# Shaping a Nanobody Against a NUDIX Protein

A glutamate on one strand of the target lay cradled by the starting nanobody's CDR2, which offered it hydrogen bonds from both backbone and side chain. Nearby, CDR3 paired with another strand and set aspartates against arginines. The target was a NUDIX domain-containing protein from Propionibacteriaceae.

Target sequence: MSRRPLKFRHGARVLLVAGDEVLLVNDSDPGIPGSSWWVLPGGGIDPGERPDQAAVREVGEETGLNLGPGELVGPIATGIAIHGYSDRIRVQEEVIFRAVVERFAPDNAGWTQWERRRMKGMVWHPVESLPQPVWPSRLAELLTVPSGRIVDLGVREESSVPLSEHELREITDRGWVPG

Starting nanobody: QVQLVESGGGLVQAGDSLRLSCAASGRTFSVYPMGWFRQALGKEREFVAVITWLGLVTYYTDSVKGRFTISRDNAKNTVYLQMNSLKPEDTAVYYCARTSRGDDVDLTDESEYGYWGQGTQVTVSS

The predicted pose of the binder on its target:
Amino acid sequence: MSRRPLKFRHGARVLLVAGDEVLLVNDSDPGIPGSSWWVLPGGGIDPGERPDQAAVREVGEETGLNLGPGELVGPIATGIAIHGYSDRIRVQEEVIFRAVVERFAPDNAGWTQWERRRMKGMVWHPVESLPQPVWPSRLAELLTVPSGRIVDLGVREESSVPLSEHELREITDRGWVPG
Amino acid sequence: QVQLVESGGGLVQAGDSLRLSCAASGRTFSVYPMGWFRQALGKEREFVAVITWLGLVTYYTDSVKGRFTISRDNAKNTVYLQMNSLKPEDTAVYYCARTSRGDDVDLTDESEYGYWGQGTQVTVSS
Repeated sequence: MSRRPLKFRHGARVLLVAGDEVLLVNDSDPGIPGSSWWVLPGGGIDPGERPDQAAVREVGEETGLNLGPGELVGPIATGIAIHGYSDRIRVQEEVIFRAVVERFAPDNAGWTQWERRRMKGMVWHPVESLPQPVWPSRLAELLTVPSGRIVDLGVREESSVPLSEHELREITDRGWVPG
Repeated sequence: QVQLVESGGGLVQAGDSLRLSCAASGRTFSVYPMGWFRQALGKEREFVAVITWLGLVTYYTDSVKGRFTISRDNAKNTVYLQMNSLKPEDTAVYYCARTSRGDDVDLTDESEYGYWGQGTQVTVSS
């Protein structure tokens, strides 16, 4: 079996809350037909960009919402996500922010070509009936994080193609995950 | 301009410790993974260690794992390599390097690194 290349990314995500609903993106792995999961809006932090700047930019690009100064709270969470995809393993250092907003109709005009291939839509979901699977799985917990506090989500796997025990051991043998 | 300046090299005996420092200029530092590479006389340059932006992920080549520790201080724009239990085979010029990009990188691949210091010599006598 061919080994998947190991890639690293630093990312920022935003928990967009309107009333008792959150905005989620339906994502997929093009290499796994029928794959589907739900994620927070967000993505990679660009060179020279602070995490909060990346969060605002990604929300604008992915949803059409232009967050104003002071609307972004946090970070409220940080952690490492290990993503096993059909073509690679991604280890992502990420921070999560929260923004309470008025409900709006998301606009996908700003999606990149790659996003159009894998992202299936954006949907407001009631917090009491979140879709599955959702990444992070502890998303509902983040709704109640007090301003000024940061939850450590630790190291978690969020995969379309789960890592084998061998693959996990290879990653941990190099000391890449803090103790 | 991007400048990386290594320091802390020297001549030591087997079993000794050294701490290398790499001072980075400007905004090069805080938004990029940083790595250490080394080149022994007559050999190809090789990956030693890397640390990600927040320092939550570190990687080491097998021959130094457990002996070397990479760390960073973003307030001082500095990355460190603590080298313990040094061996003669650790003798090399050590280079600090910064990736060309910070998204979806292969952190052990030398070609991902676009900015390099001039190097500092570490010599370990038996």

All structures and outcomes here were computed, not measured. Numbering is sequential along each chain, with no antibody scheme. Every substitution was made in the binder, on the best design so far, called the template.

## Round 1: T52S and G102N

Against the starting design, T52S with G102N likely won on binding, by a wide margin. In CDR2, Ser52 kept threonine's hydrogen bond to target Glu93 and added packing on Phe8. In CDR3, Gly102 had only grazed the target, whereas Asn102 packed on His10 and bonded to it backbone to backbone. Either could have driven the gain, and both entered the template.

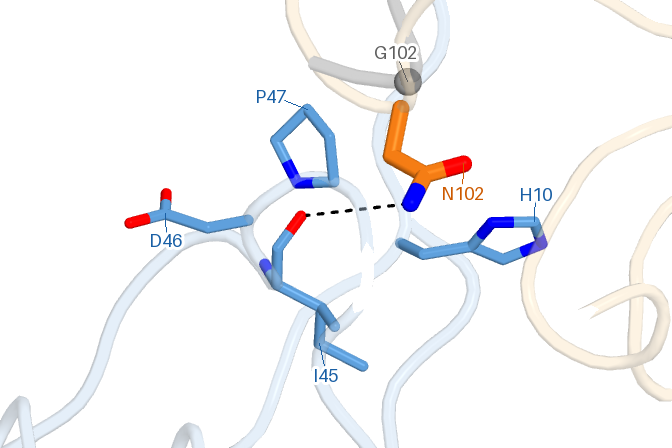
G102N beside target His10, Ile45, Asp46 and Pro47, with the old side chain gray, the new orange and the target blue. Dashes in these pictures mark polar contacts in a single prediction; the text counts only contacts that most of the models share.

## Round 2: S30G and P33A

Binding-wise, the S30G and P33A variant was predicted to be improved. Neither serine nor glycine at CDR1 position 30 touched the target steadily. Pro33 had packed on target Phe8 and His10, while Ala33 only brushed His10. These contacts did not explain the gain. Both substitutions were carried forward.

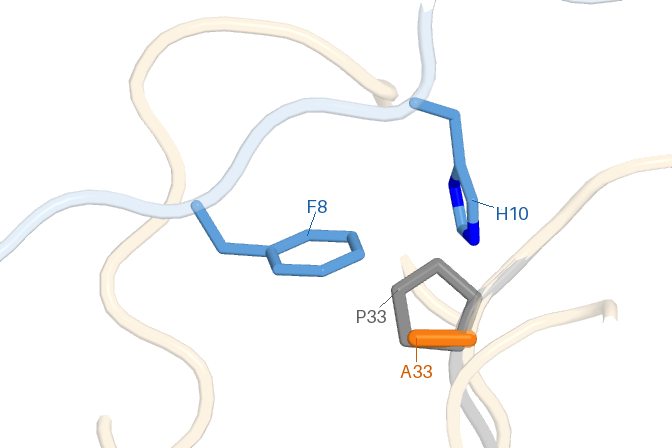
P33A beside target Phe8 and His10.

## Round 3: L54Y and N102Y

With L54Y and N102Y, binding was expected to fall sharply. Leu54 had packed on target Thr78 and Glu93, and Asn102 had hydrogen-bonded to His10 and the Ile45 backbone. The variant could not be placed reliably on the target. One or both rings may have been too bulky, and the template stayed.

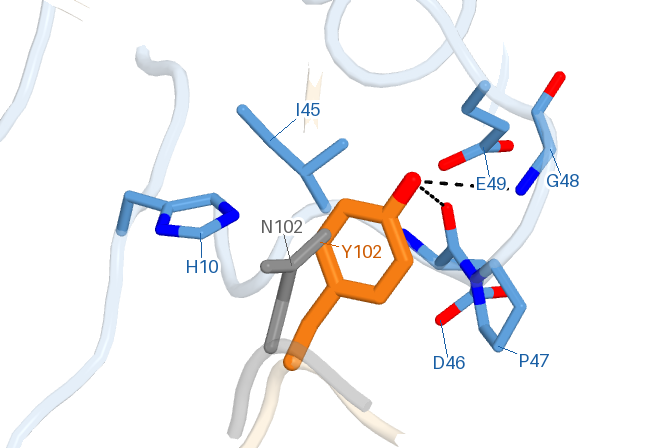
N102Y with target His10 and Ile45 through Glu49.

## Round 4: A33G

For A33G, predicted affinity worsened greatly. Alanine's light touch on target His10 disappeared, as did binder Asn102's packing on that histidine. Removing a methyl group frees the backbone, so Ala33 probably helped hold the loops in shape. It was retained.

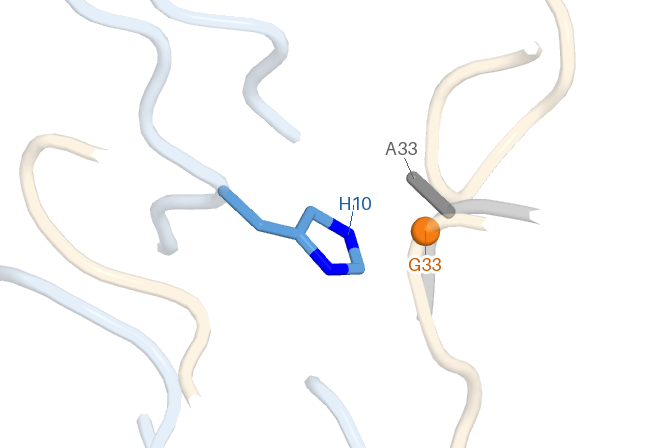
A33G beside target His10.

## Round 5: N102L and L107P

Against the template, N102L with L107P likely lost heavily on binding. Leu102 kept a backbone bond to target His10 and reached Pro47, but lacked asparagine's other hydrogen bonds. Leu107 had packed on target Phe8 and Trp176; proline kept only Trp176. The pose shifted, and binder Tyr32 left target Pro47 and Gly48. Neither substitution was kept.

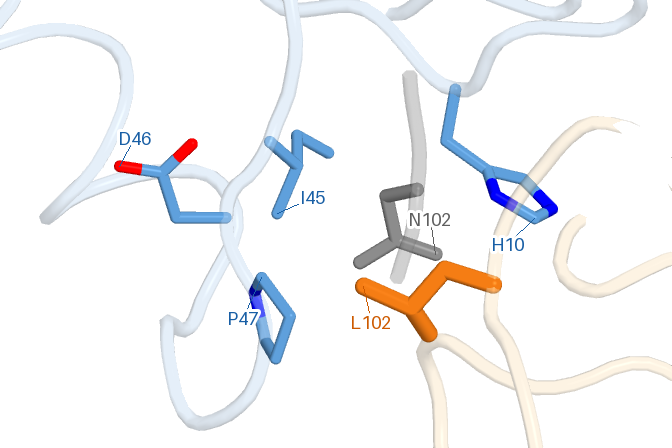
N102L beside target His10, Ile45, Asp46 and Pro47.

## Round 6: Y59Q and D106G

The Y59Q and D106G variant was modelled as impaired in binding. Tyr59 had lain against target Arg174 and Trp176, whereas glutamine only skimmed Thr172 and Gly175. Position 106 traded a faint contact with target Lys7 for one with Arg174, and the pose moved. Losing the aromatic ring was a plausible cause, though glycine might also have loosened CDR3. The template stood.

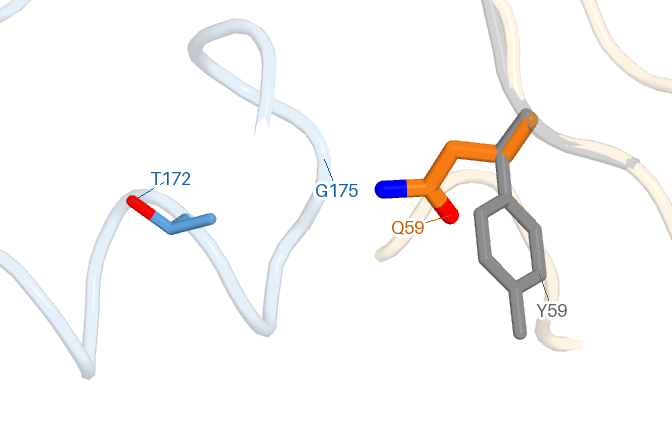
Y59Q near target Thr172 and Gly175, with the old binder laid onto the new pose.

## Round 7: S52Y and D103E

Once S52Y and D103E were introduced, binding was expected to drop steeply. Ser52 had fitted against target Phe8 and Glu93, and Asp103 had formed salt bridges with Arg9 and Arg90. No dependable pose emerged. Because glutamate preserved the charge, crowding by tyrosine seemed the likelier cause. Both were discarded.

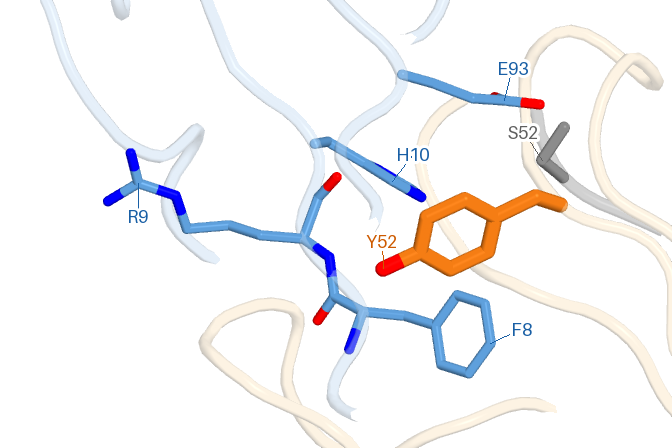
S52Y with target Phe8, Arg9, His10 and Glu93.

## Round 8: F29D

With F29D, predicted affinity improved. Phe29 had made no lasting target contact, and Asp29 only grazed Gly48, so the benefit probably came from resettling CDR1. Binder Val31 gained a backbone bond with target Glu49 and packing on Arg50, while binder Asn102 packed on Ile45. Binder Tyr32 released target Pro47 and Gly48, and Trp53 lost its backbone bond to Glu93. F29D joined the template.

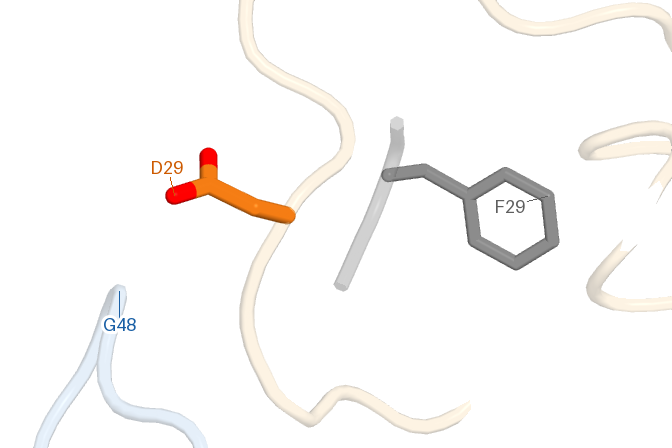
F29D near target Gly48, with the old binder laid onto the new pose.

## Round 9: R27G and L56I

Against the template, R27G with L56I likely tied on binding. Position 27 made no steady contact in either form. Ile56 packed on target Gly79, Ile80 and Glu93 as leucine had, but lost the backbone bond to Glu93. The site seemed to tolerate either branching pattern, and the template was unchanged.

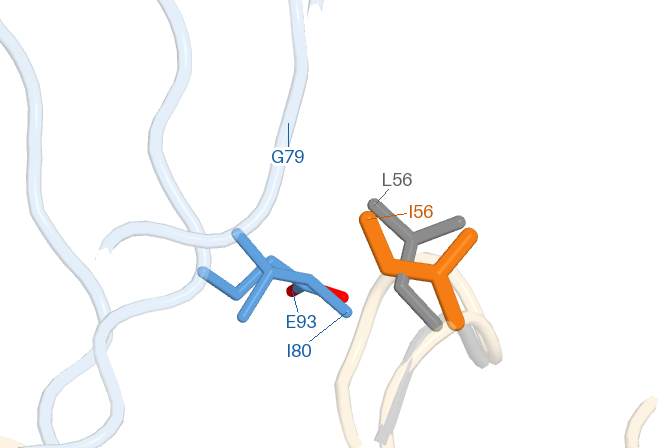
L56I beside target Gly79, Ile80 and Glu93.

## Round 10: D106E

In predicted binding, the D106E variant was unchanged. Asp106 had scarcely reached target Lys7, while the longer glutamate packed on it and formed a salt bridge. Binder Val31, however, lost its packing on target Arg50. That loss, or competition from water, may have offset the new charge pair. Asp106 stayed.

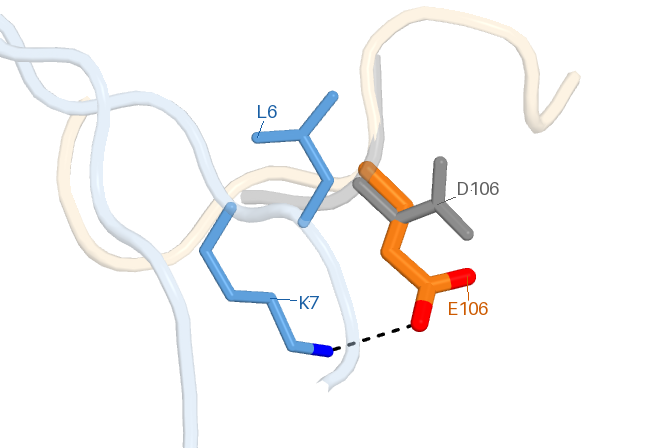
D106E beside target Leu6 and Lys7.

## Round 11: G30S and N102L

With G30S and N102L, binding was expected to stay level. Ser30 firmed up glycine's faint contacts with target Gly48 and Glu49. Leu102 exchanged asparagine's hydrogen bonds to target His10 and Ile45 for packing on Asp46 and Pro47. Leucine was thus tolerable here, which pointed to L107P in round 5, although the backgrounds differed. Neither was adopted.

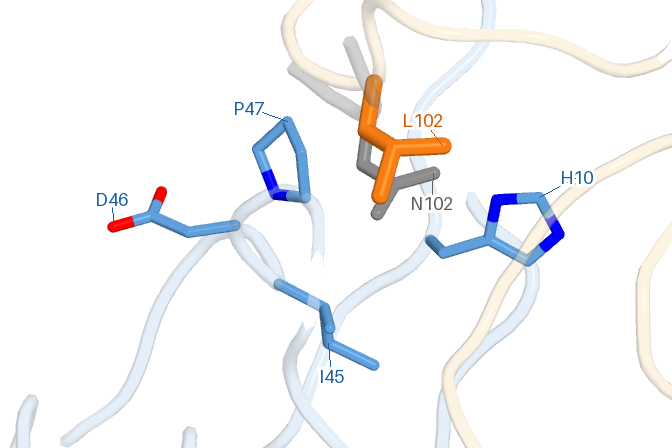
N102L beside target His10, Ile45, Asp46 and Pro47.

## Round 12: S52K and V57M

For S52K with V57M, computed affinity worsened markedly. Lys52 packed on target Phe8, His10 and Glu93, but lost serine's hydrogen bond and formed no salt bridge. Met57 gave up valine's contact with target Phe8 and reached Val91 and Glu93. Binder Val31 and Trp53 also lost backbone bonds to the target. The longer side chains probably crowded the interface, and both were dropped.

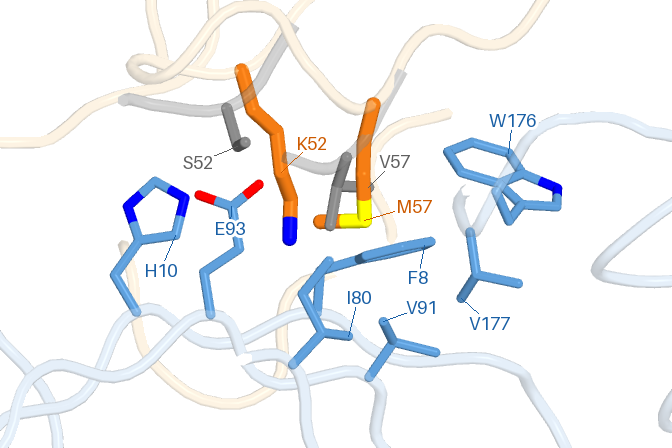
V57M and S52K among target Phe8, His10, Ile80, Val91, Glu93, Trp176 and Val177.

## Round 13: D103S and V105I

Against the template, D103S with V105I likely tied on binding. Ser103 still packed on target Arg9 but gave up the salt bridges to Arg9 and Arg90. Ile105 kept valine's backbone pairing with target Phe8 and added packing there. Either the bridges mattered little or the packing compensated. The template remained.

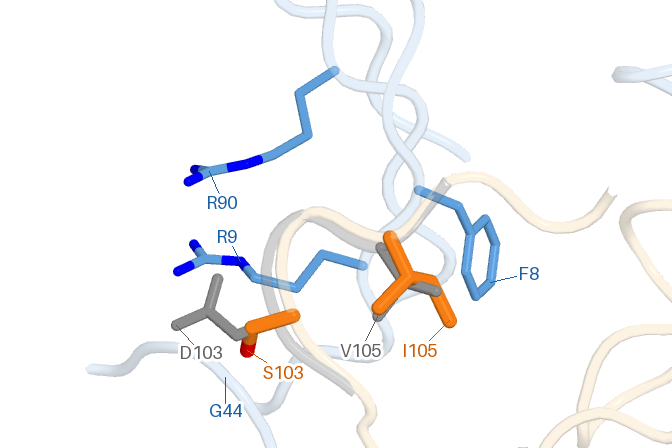
D103S and V105I beside target Phe8, Arg9, Gly44 and Arg90.

## Round 14: S52G and L56V

Binding-wise, the S52G and L56V variant was predicted to be impaired. Gly52 lost serine's hydrogen bond to target Glu93 and its packing on Phe8. Val56 held on to target Ile80 and the backbone bond to Glu93, but no longer packed on Gly79 or Glu93. New backbone bonds from binder Trp53 and Val57 to Glu93 apparently failed to compensate. Neither was kept.

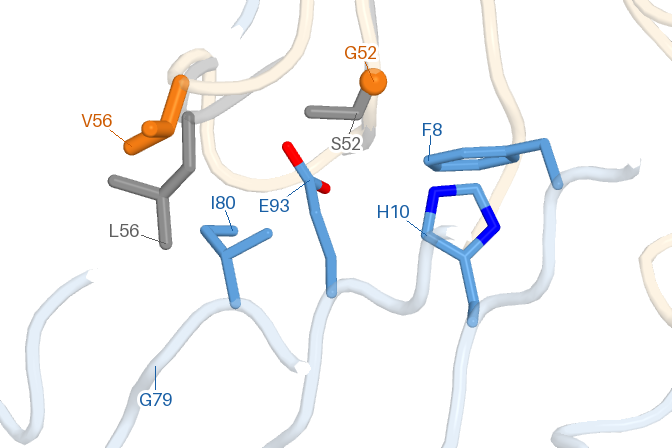
L56V and S52G beside target Phe8, His10, Gly79, Ile80 and Glu93.

## Round 15: V31I and D104T

Once V31I and D104T were made, binding was expected to decrease greatly. Ile31 kept valine's packing on target His10, Ile45 and Pro51, but lost Arg50 and the backbone bond with Glu49. Thr104 still paired with the backbone of target Phe8, yet lost aspartate's packing on Lys7 and salt bridges to Arg88 and Arg90. The lost charge was a plausible, unisolated cause. The template stood.

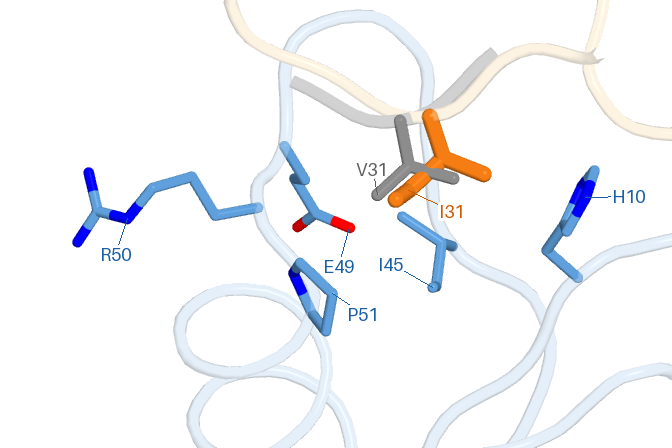
V31I beside target His10, Ile45, Glu49, Arg50 and Pro51.

## Round 16: L56S and D103S

With L56S and D103S, predicted affinity was maintained. Ser56 packed less widely than leucine, but kept target Ile80 and the backbone bond to Glu93, and added a side-chain bond to that glutamate. Ser103 again gave up its salt bridges without a net penalty, suggesting that they were dispensable. The template was retained.

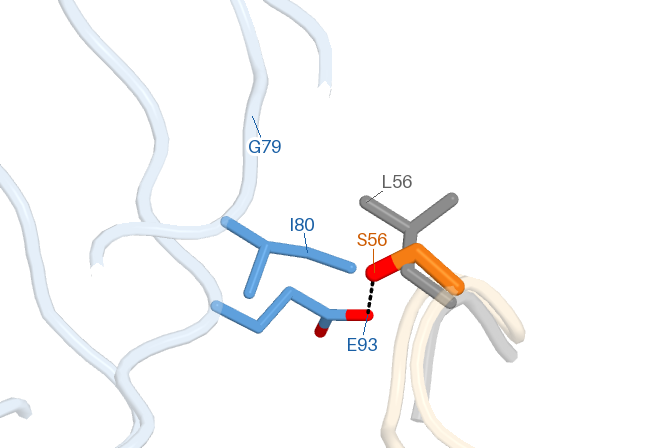
L56S beside target Gly79, Ile80 and Glu93.

## What the target wants

The best design came from round 8. It carried F29D, S30G, P33A, T52S and G102N, had a confidently modelled interface, and was predicted to bind far better than the start.

Final nanobody: QVQLVESGGGLVQAGDSLRLSCAASGRTDGVYAMGWFRQALGKEREFVAVISWLGLVTYYTDSVKGRFTISRDNAKNTVYLQMNSLKPEDTAVYYCARTSRNDDVDLTDESEYGYWGQGTQVTVSS

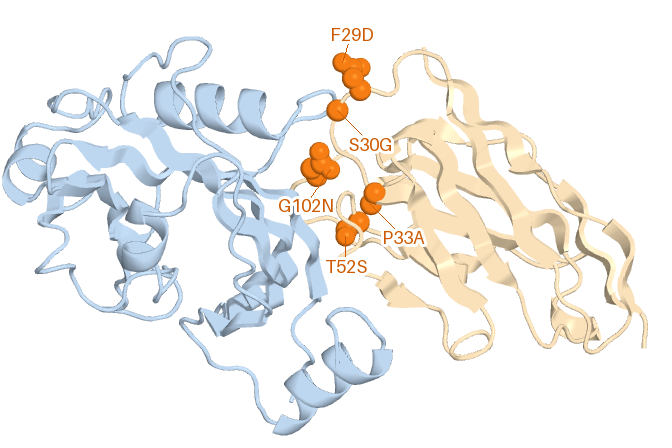
The final complex, with the target pale blue, the binder pale orange and side chains that differ from the start as orange spheres.

The predictions favored a small hydroxyl side chain at binder position 52, between target Phe8 and Glu93, and a CDR3 backbone paired with target Phe8 and His10. Asparagine suited position 102, though leucine could serve. In CDR1, they favored Asp29 and Ala33, probably for loop shape, with Val31 against target His10, Ile45, Arg50 and Pro51.

Although most were changed only in pairs, the models also supported aspartate at binder position 104 facing target Arg88 and Arg90, aromatic Tyr59 against Arg174 and Trp176, and hydrophobic Val57 and Leu107 against Phe8 and Trp176. Positions 56, 103 and 106 appeared more forgiving, and an extra salt bridge brought no predicted gain.

The clearest thing to avoid was glycine at 33. The predictions also disfavored variants carrying bulk or glycine at 52, proline at 107, or tyrosines at 54 and 102 together.